Side-chain replacements in a minibinder against a bacterial Mur ligase-like protein

The target was a bacterial Mur ligase-like protein: MIRRKLKEIEKMAKGFNLAEEYEEIYIEGISTDSRSIKKGQLFITLIGENFNGHNFLEKAIENGAIATLWAKSEPIPPLDFPIIARCRILQLA

The starting binder was: FLSFPERFESFIIRFYHFYKEEEEKNGLSFEEAFLKFKKENKPSPDIVKAFFNNGELLVLLLDDEFQ

In silico complex, binder last:
Amino acid sequence: MIRRKLKEIEKMAKGFNLAEEYEEIYIEGISTDSRSIKKGQLFITLIGENFNGHNFLEKAIENGAIATLWAKSEPIPPLDFPIIARCRILQLA
Amino acid sequence: FLSFPERFESFIIRFYHFYKEEEEKNGLSFEEAFLKFKKENKPSPDIVKAFFNNGELLVLLLDDEFQ
Repeated sequence: MIRRKLKEIEKMAKGFNLAEEYEEIYIEGISTDSRSIKKGQLFITLIGENFNGHNFLEKAIENGAIATLWAKSEPIPPLDFPIIARCRILQLA
Repeated sequence: FLSFPERFESFIIRFYHFYKEEEEKNGLSFEEAFLKFKKENKPSPDIVKAFFNNGELLVLLLDDEFQ
């Protein structure tokens, strides 16, 4: 089972923006699909050519997401909610 | 008919197992394994873009699930 502190997720993602008050929160699982979020999961936003997961944060929160991993390139919503911003992780030629 | 998140989930899990086998058997790096998997599976540009943004992190987290 995927169980990690948000501070650790931020480090693994080489991310930023996580408010200190959220650092000790544990996620219990991940999902890339806002419709199938289970309570306590990290919502990981996907960006494809014709899909942008950032449009579905409200749905993910409604279904029980406790945090999200968010692309740096997207506007960070002004919510009292744990948001880990990240850069693109993989560089391929 | 699968949605984009469902297609990506299928892709990342299949890539995860392929990469772990190739790393163990042939010593391929993460990047080498992805290029080989991409050549063999020919994922859509949408899948490739999503992989570039999140794939390495997701593979690291999937170790918690499968190791």

Every statement about binding came from a prediction, and the structures too were computed rather than measured.

1. The first design combined N53T and D64N, and was predicted to bind far worse than the starting baseline. Binder Asp64 had touched target Ile2 and formed a salt bridge with target Arg4, whereas Asn64 met only the arginine, through packing and a hydrogen bond. The missing charge may have outweighed Thr53's new packing against target Arg88.

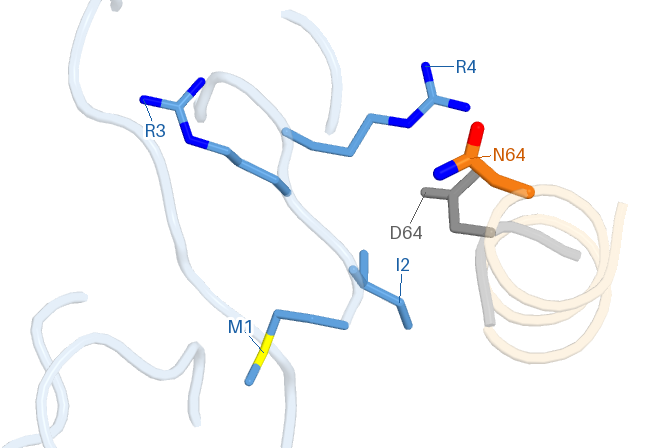
D64N, with the old side chain gray, the new one orange, and target Met1, Ile2, Arg3 and Arg4 blue. Here and below, any dashes link polar atoms that lie close in one sampled model; some don't hold up in repeat predictions, and the text doesn't count them.

2. F34R with D64T gave a large predicted loss. Binder Phe34 had rested on target Leu92, which Arg34 only grazed, while Thr64 scarcely reached target Ile2 and Arg4. Weakening either the hydrophobic patch or the salt bridge could have been responsible.

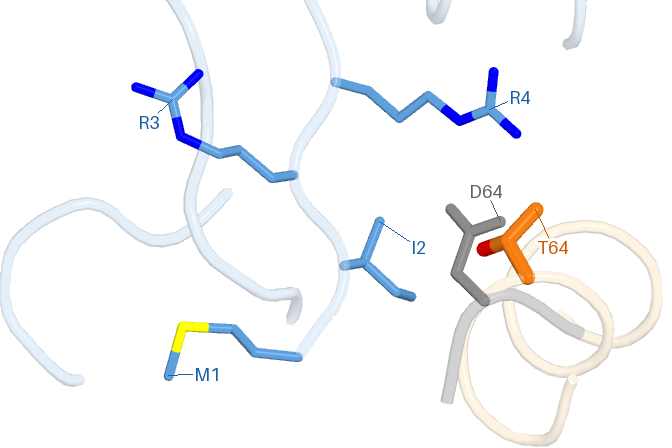
D64T beside target Met1, Ile2, Arg3 and Arg4.

3. With F52L and L57V, predicted affinity was higher, and both replacements entered the baseline. Binder Leu52 still lay against target Arg88, Leu90 and Leu92, though without the backbone hydrogen bond to Leu90, and Val57 retained target Met12, Ala13 and Leu69. Smaller side chains perhaps let the helix settle, since binder Leu60 now reached target Met12.

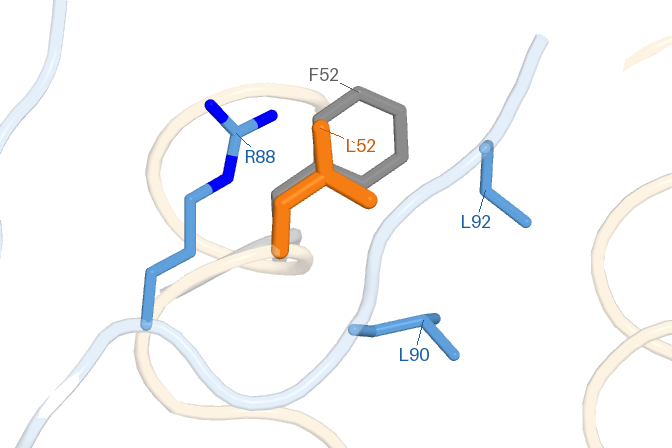
F52L with target Arg88, Leu90 and Leu92.

4. The design carrying F8K and D64E underperformed greatly in silico. Binder Phe8 had covered target Leu46, and Asp64 had paired with target Arg4. The new complex could not be modelled reliably, so a penalty for putting lysine against leucine remained a guess.

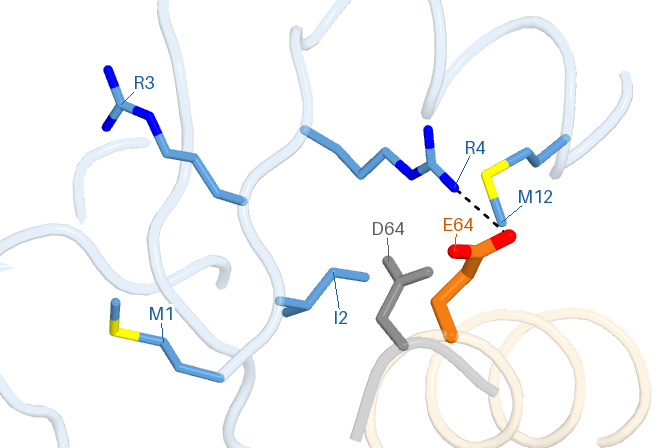
D64E near target Ile2, Arg4 and Met12.

5. F34V plus N53Q was predicted to be beneficial and became the baseline. Binder Val34 touched target Leu90 as well as Leu92. Where Asn53 had made a backbone hydrogen bond with target Arg86, Gln53 bonded to that arginine and also leaned on target Ile47, plausibly through its longer reach. Binder Glu56 gained a salt bridge to target Arg88.

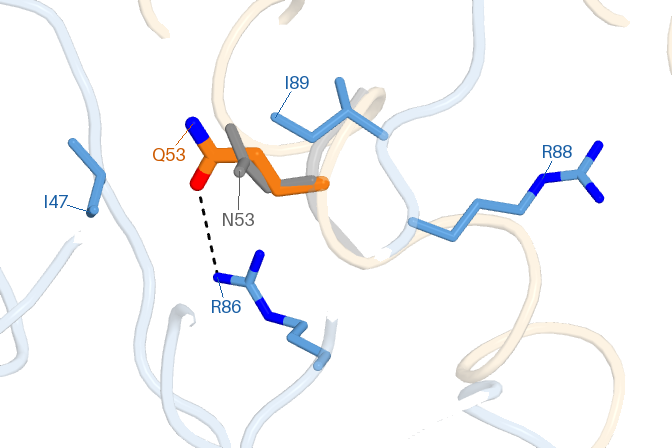
N53Q among target Ile47, Arg86, Arg88 and Ile89.

6. L52V and E65S left predicted affinity far lower. Binder Val52 preserved the backbone hydrogen bond to target Leu90, which the baseline had regained, but stopped packing against that residue. Ser65 largely lost the glutamate's contact with target Ile2. Both shorter side chains covered less hydrophobic surface, but their effects could not be separated.

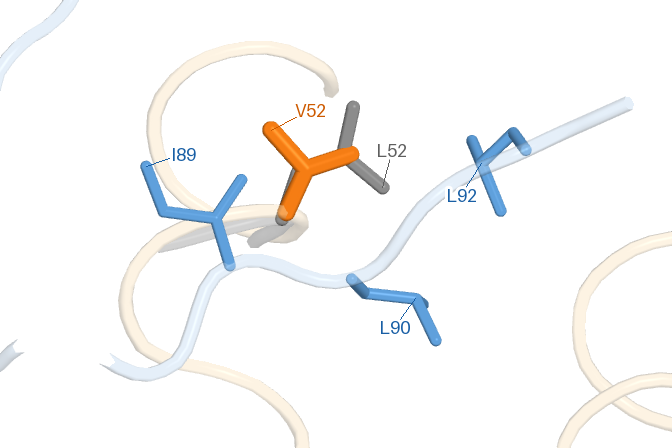
L52V beside target Ile89, Leu90 and Leu92.

7. Pairing F30W with L61M was predicted to be strongly deleterious. Binder Trp30 gave up the phenylalanine's contact with target Leu90. Met61 stayed on target Ile2 and Ile9 but traded Met12 for Ile30, Leu42 and Ile44, so reaching additional hydrophobic residues did not guarantee a better design.

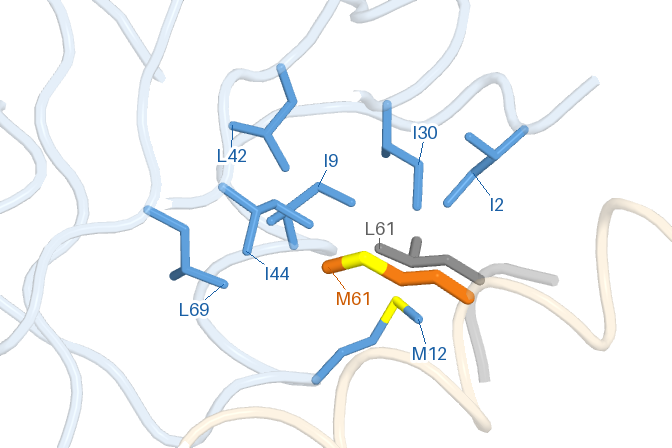
L61M among target Ile2, Ile9, Met12, Ile30, Leu42 and Ile44.

8. H17F and the reversion V34F produced a predicted loss. Binder position 17 had no stable contact with the target in either form, while Phe34 kept target Leu92 but lost Leu90. This suggested that valine suited the patch better, although an indirect effect of Phe17 remained possible.

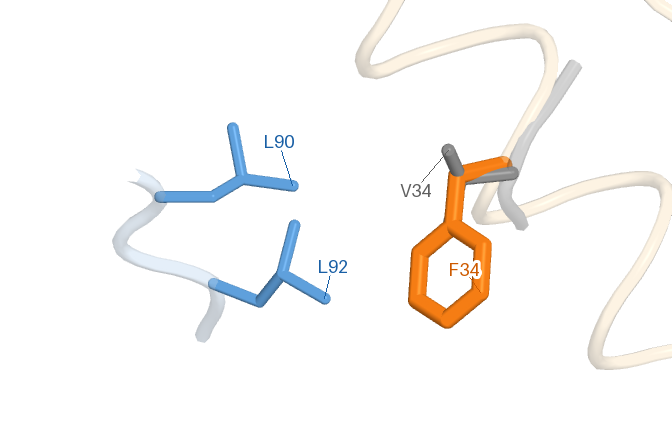
V34F with target Leu90 and Leu92.

9. The design with N54E and E65V was predicted to bind much worse. Binder Asn54 had hydrogen-bonded to target Arg86 and the backbone of target Thr45. Glu54 formed a salt bridge with Arg86 but lost the backbone bond, and its charge sat against target Ile44 and Leu46, probably at a cost. Binder Gln53 also lost its bond to that arginine, while Val65 kept the contact with target Ile2.

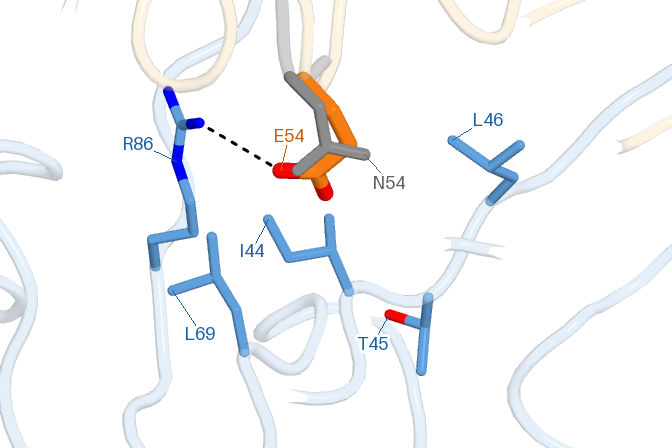
N54E near target Ile44, Thr45, Leu46 and Arg86.

10. F4R together with L52V brought a large predicted loss. Binder Phe4 had spread over target Leu46, Gly48 and Phe51, whereas Arg4 found no lasting partner, and neighbouring Ser3 and Pro5 lost contacts too. Val52 kept the leucine's contacts this time, making the missing aromatic ring the likelier cause.

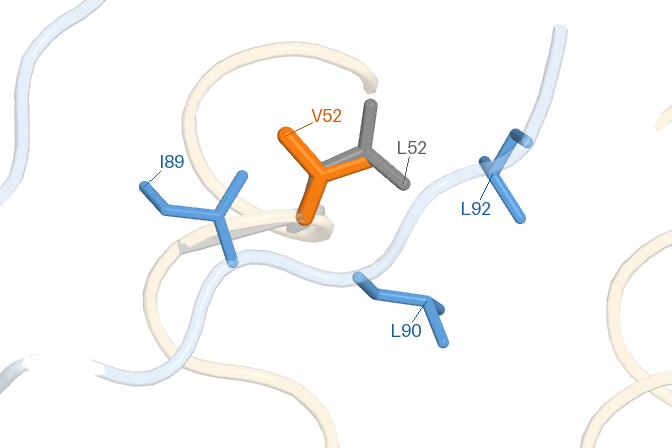
L52V with target Ile89, Leu90 and Leu92.

11. After S3P and K49Q, predicted affinity was lower. Binder Pro3 lacked the serine's hydrogen bond to target Arg35, and position 49 shifted from target Gly48 to Ile47. Binder Ala50 also lost its backbone hydrogen bond with target Ile47. Either missing bond might have mattered.

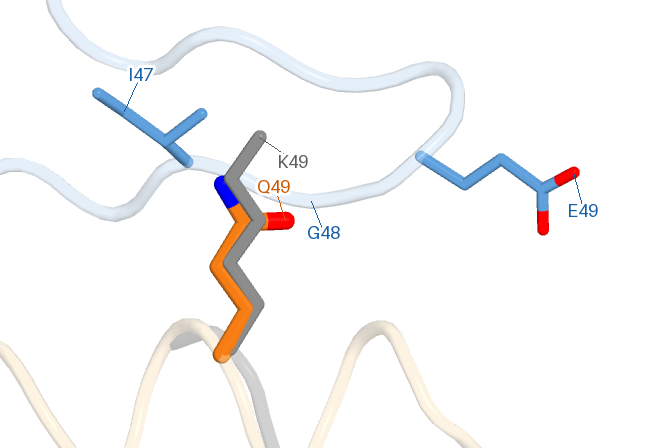
K49Q alongside target Ile47, Gly48 and Glu49.

12. A design combining E6D and L61E underperformed severely in silico, and its placement on the target was uncertain. Binder Glu6 had only brushed target Asp33 and Arg35, but Leu61 had nestled among target Ile2, Ile9 and Met12. A carboxylate was probably ill suited to such nonpolar surroundings.

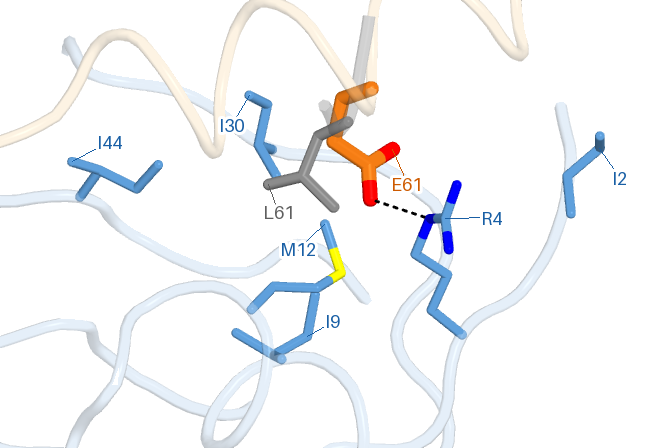
L61E near target Ile2, Ile9, Met12 and Ile30.

13. L52A with L60M was predicted to be neutral, so the baseline stayed. Binder Ala52 stopped packing against target Leu90 but kept its backbone bond there and its contact with target Leu92. Met60, like the leucine, touched target Met12. Tolerance of alanine argued against lost bulk at binder position 52 as the explanation for design 6.

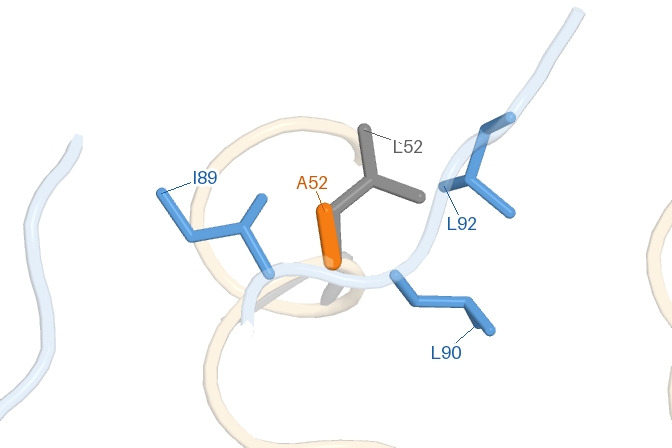
L52A beside target Ile89, Leu90 and Leu92.

14. L52M and Q53D left predicted affinity about the same, and neither was kept. Binder Met52 reproduced the leucine's contacts. Asp53 gave up target Ile47 and exchanged a hydrogen bond with target Arg86 for a salt bridge, which perhaps offset contacts lost by binder Lys49 and Ala50.

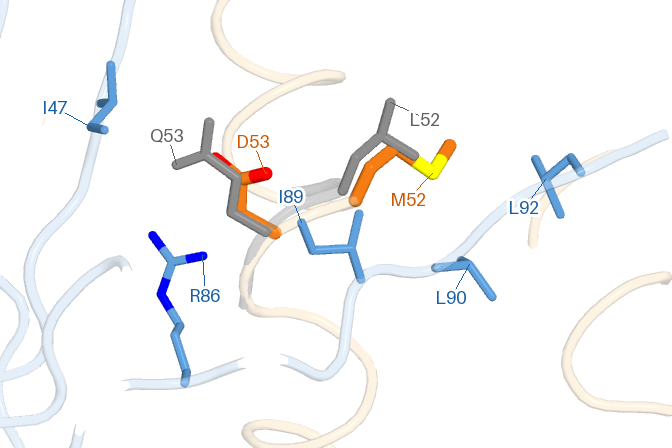
L52M and Q53D with target Ile47, Arg86, Leu90 and Leu92.

15. F4V plus L61V was predicted to be highly deleterious, and no dependable model of the complex emerged. Both binder positions stayed hydrophobic, but valine may have been too small to replace Phe4 on target Leu46 and Phe51, or Leu61 among target Ile2, Ile9 and Met12.

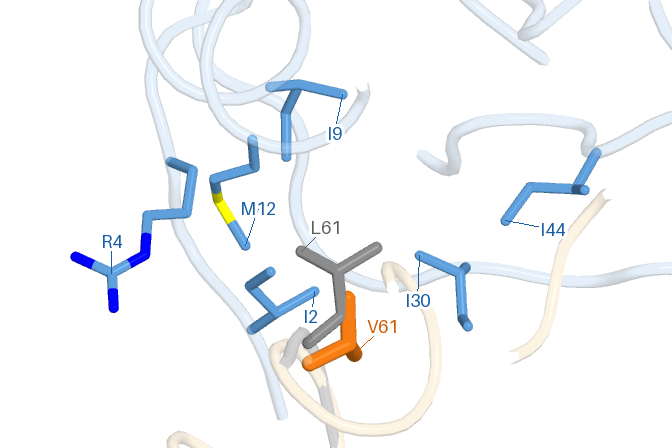
L61V near target Ile2, Ile9, Met12 and Ile30.

16. The design with K36I and N54V outperformed the baseline in silico and replaced it. Neither residue at binder position 36 engaged the target consistently. Val54 retained packing against target Ile44 and Arg86 while shedding the asparagine's hydrogen bonds. A nonpolar side chain may have been easier to bury there, but the contacts alone did not explain the gain.

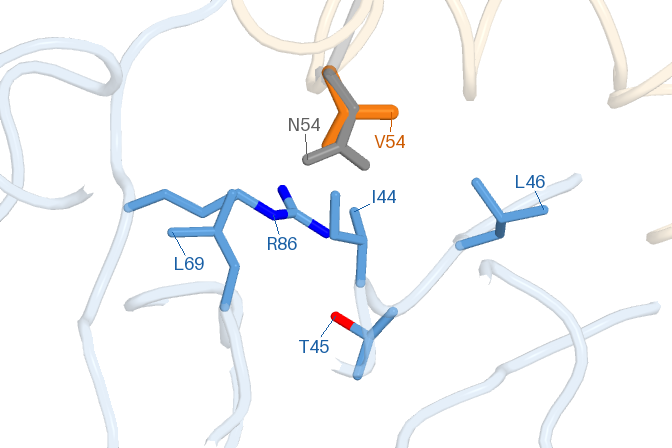
N54V among target Ile44, Thr45, Leu46 and Arg86.

Design 16 was the best overall and was predicted to bind far better than the start, with a confidently modelled interface. It carried F34V, K36I, F52L, N53Q, N54V and L57V: FLSFPERFESFIIRFYHFYKEEEEKNGLSFEEAVLIFKKENKPSPDIVKAFLQVGEVLVLLLDDEFQ

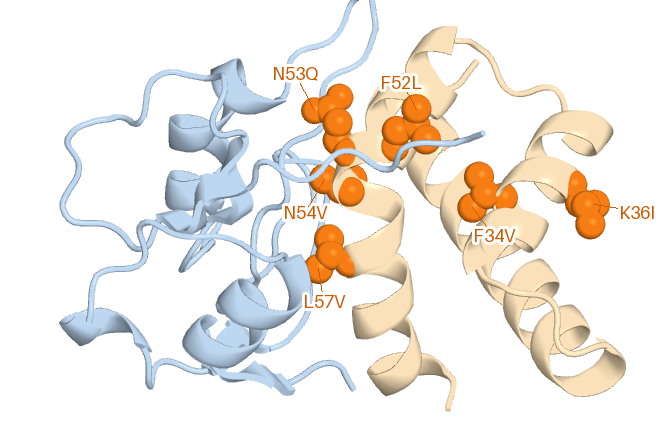
The whole final complex, with the target pale blue, the binder pale orange, and side chains that differed from the start as orange spheres.

Because replacements came in pairs, each position's preferences remained inferences. The predictions favored a mainly hydrophobic interface, with aromatic binder Phe4 over target Leu46, Gly48 and Phe51, binder Leu61 among target Ile2, Ile9 and Met12, and binder Phe30 and Val34 at target Leu90 and Leu92. They also favored compact valines at binder positions 54 and 57, facing target Ile44 and Met12 respectively. Binder position 52 accepted leucine, methionine or alanine, each with a backbone bond to target Leu90.

Around this core, the favored designs kept binder Asp64 paired with target Arg4, Ser3 bonded to target Arg35, Glu65 against target Ile2, and a polar partner for target Arg86 at binder position 53. The predictions argued against charges at binder positions 4, 8, 34, 54 and 61, tryptophan at 30, valine at 52, and every tested substitute for Phe4, Leu61 or Asp64.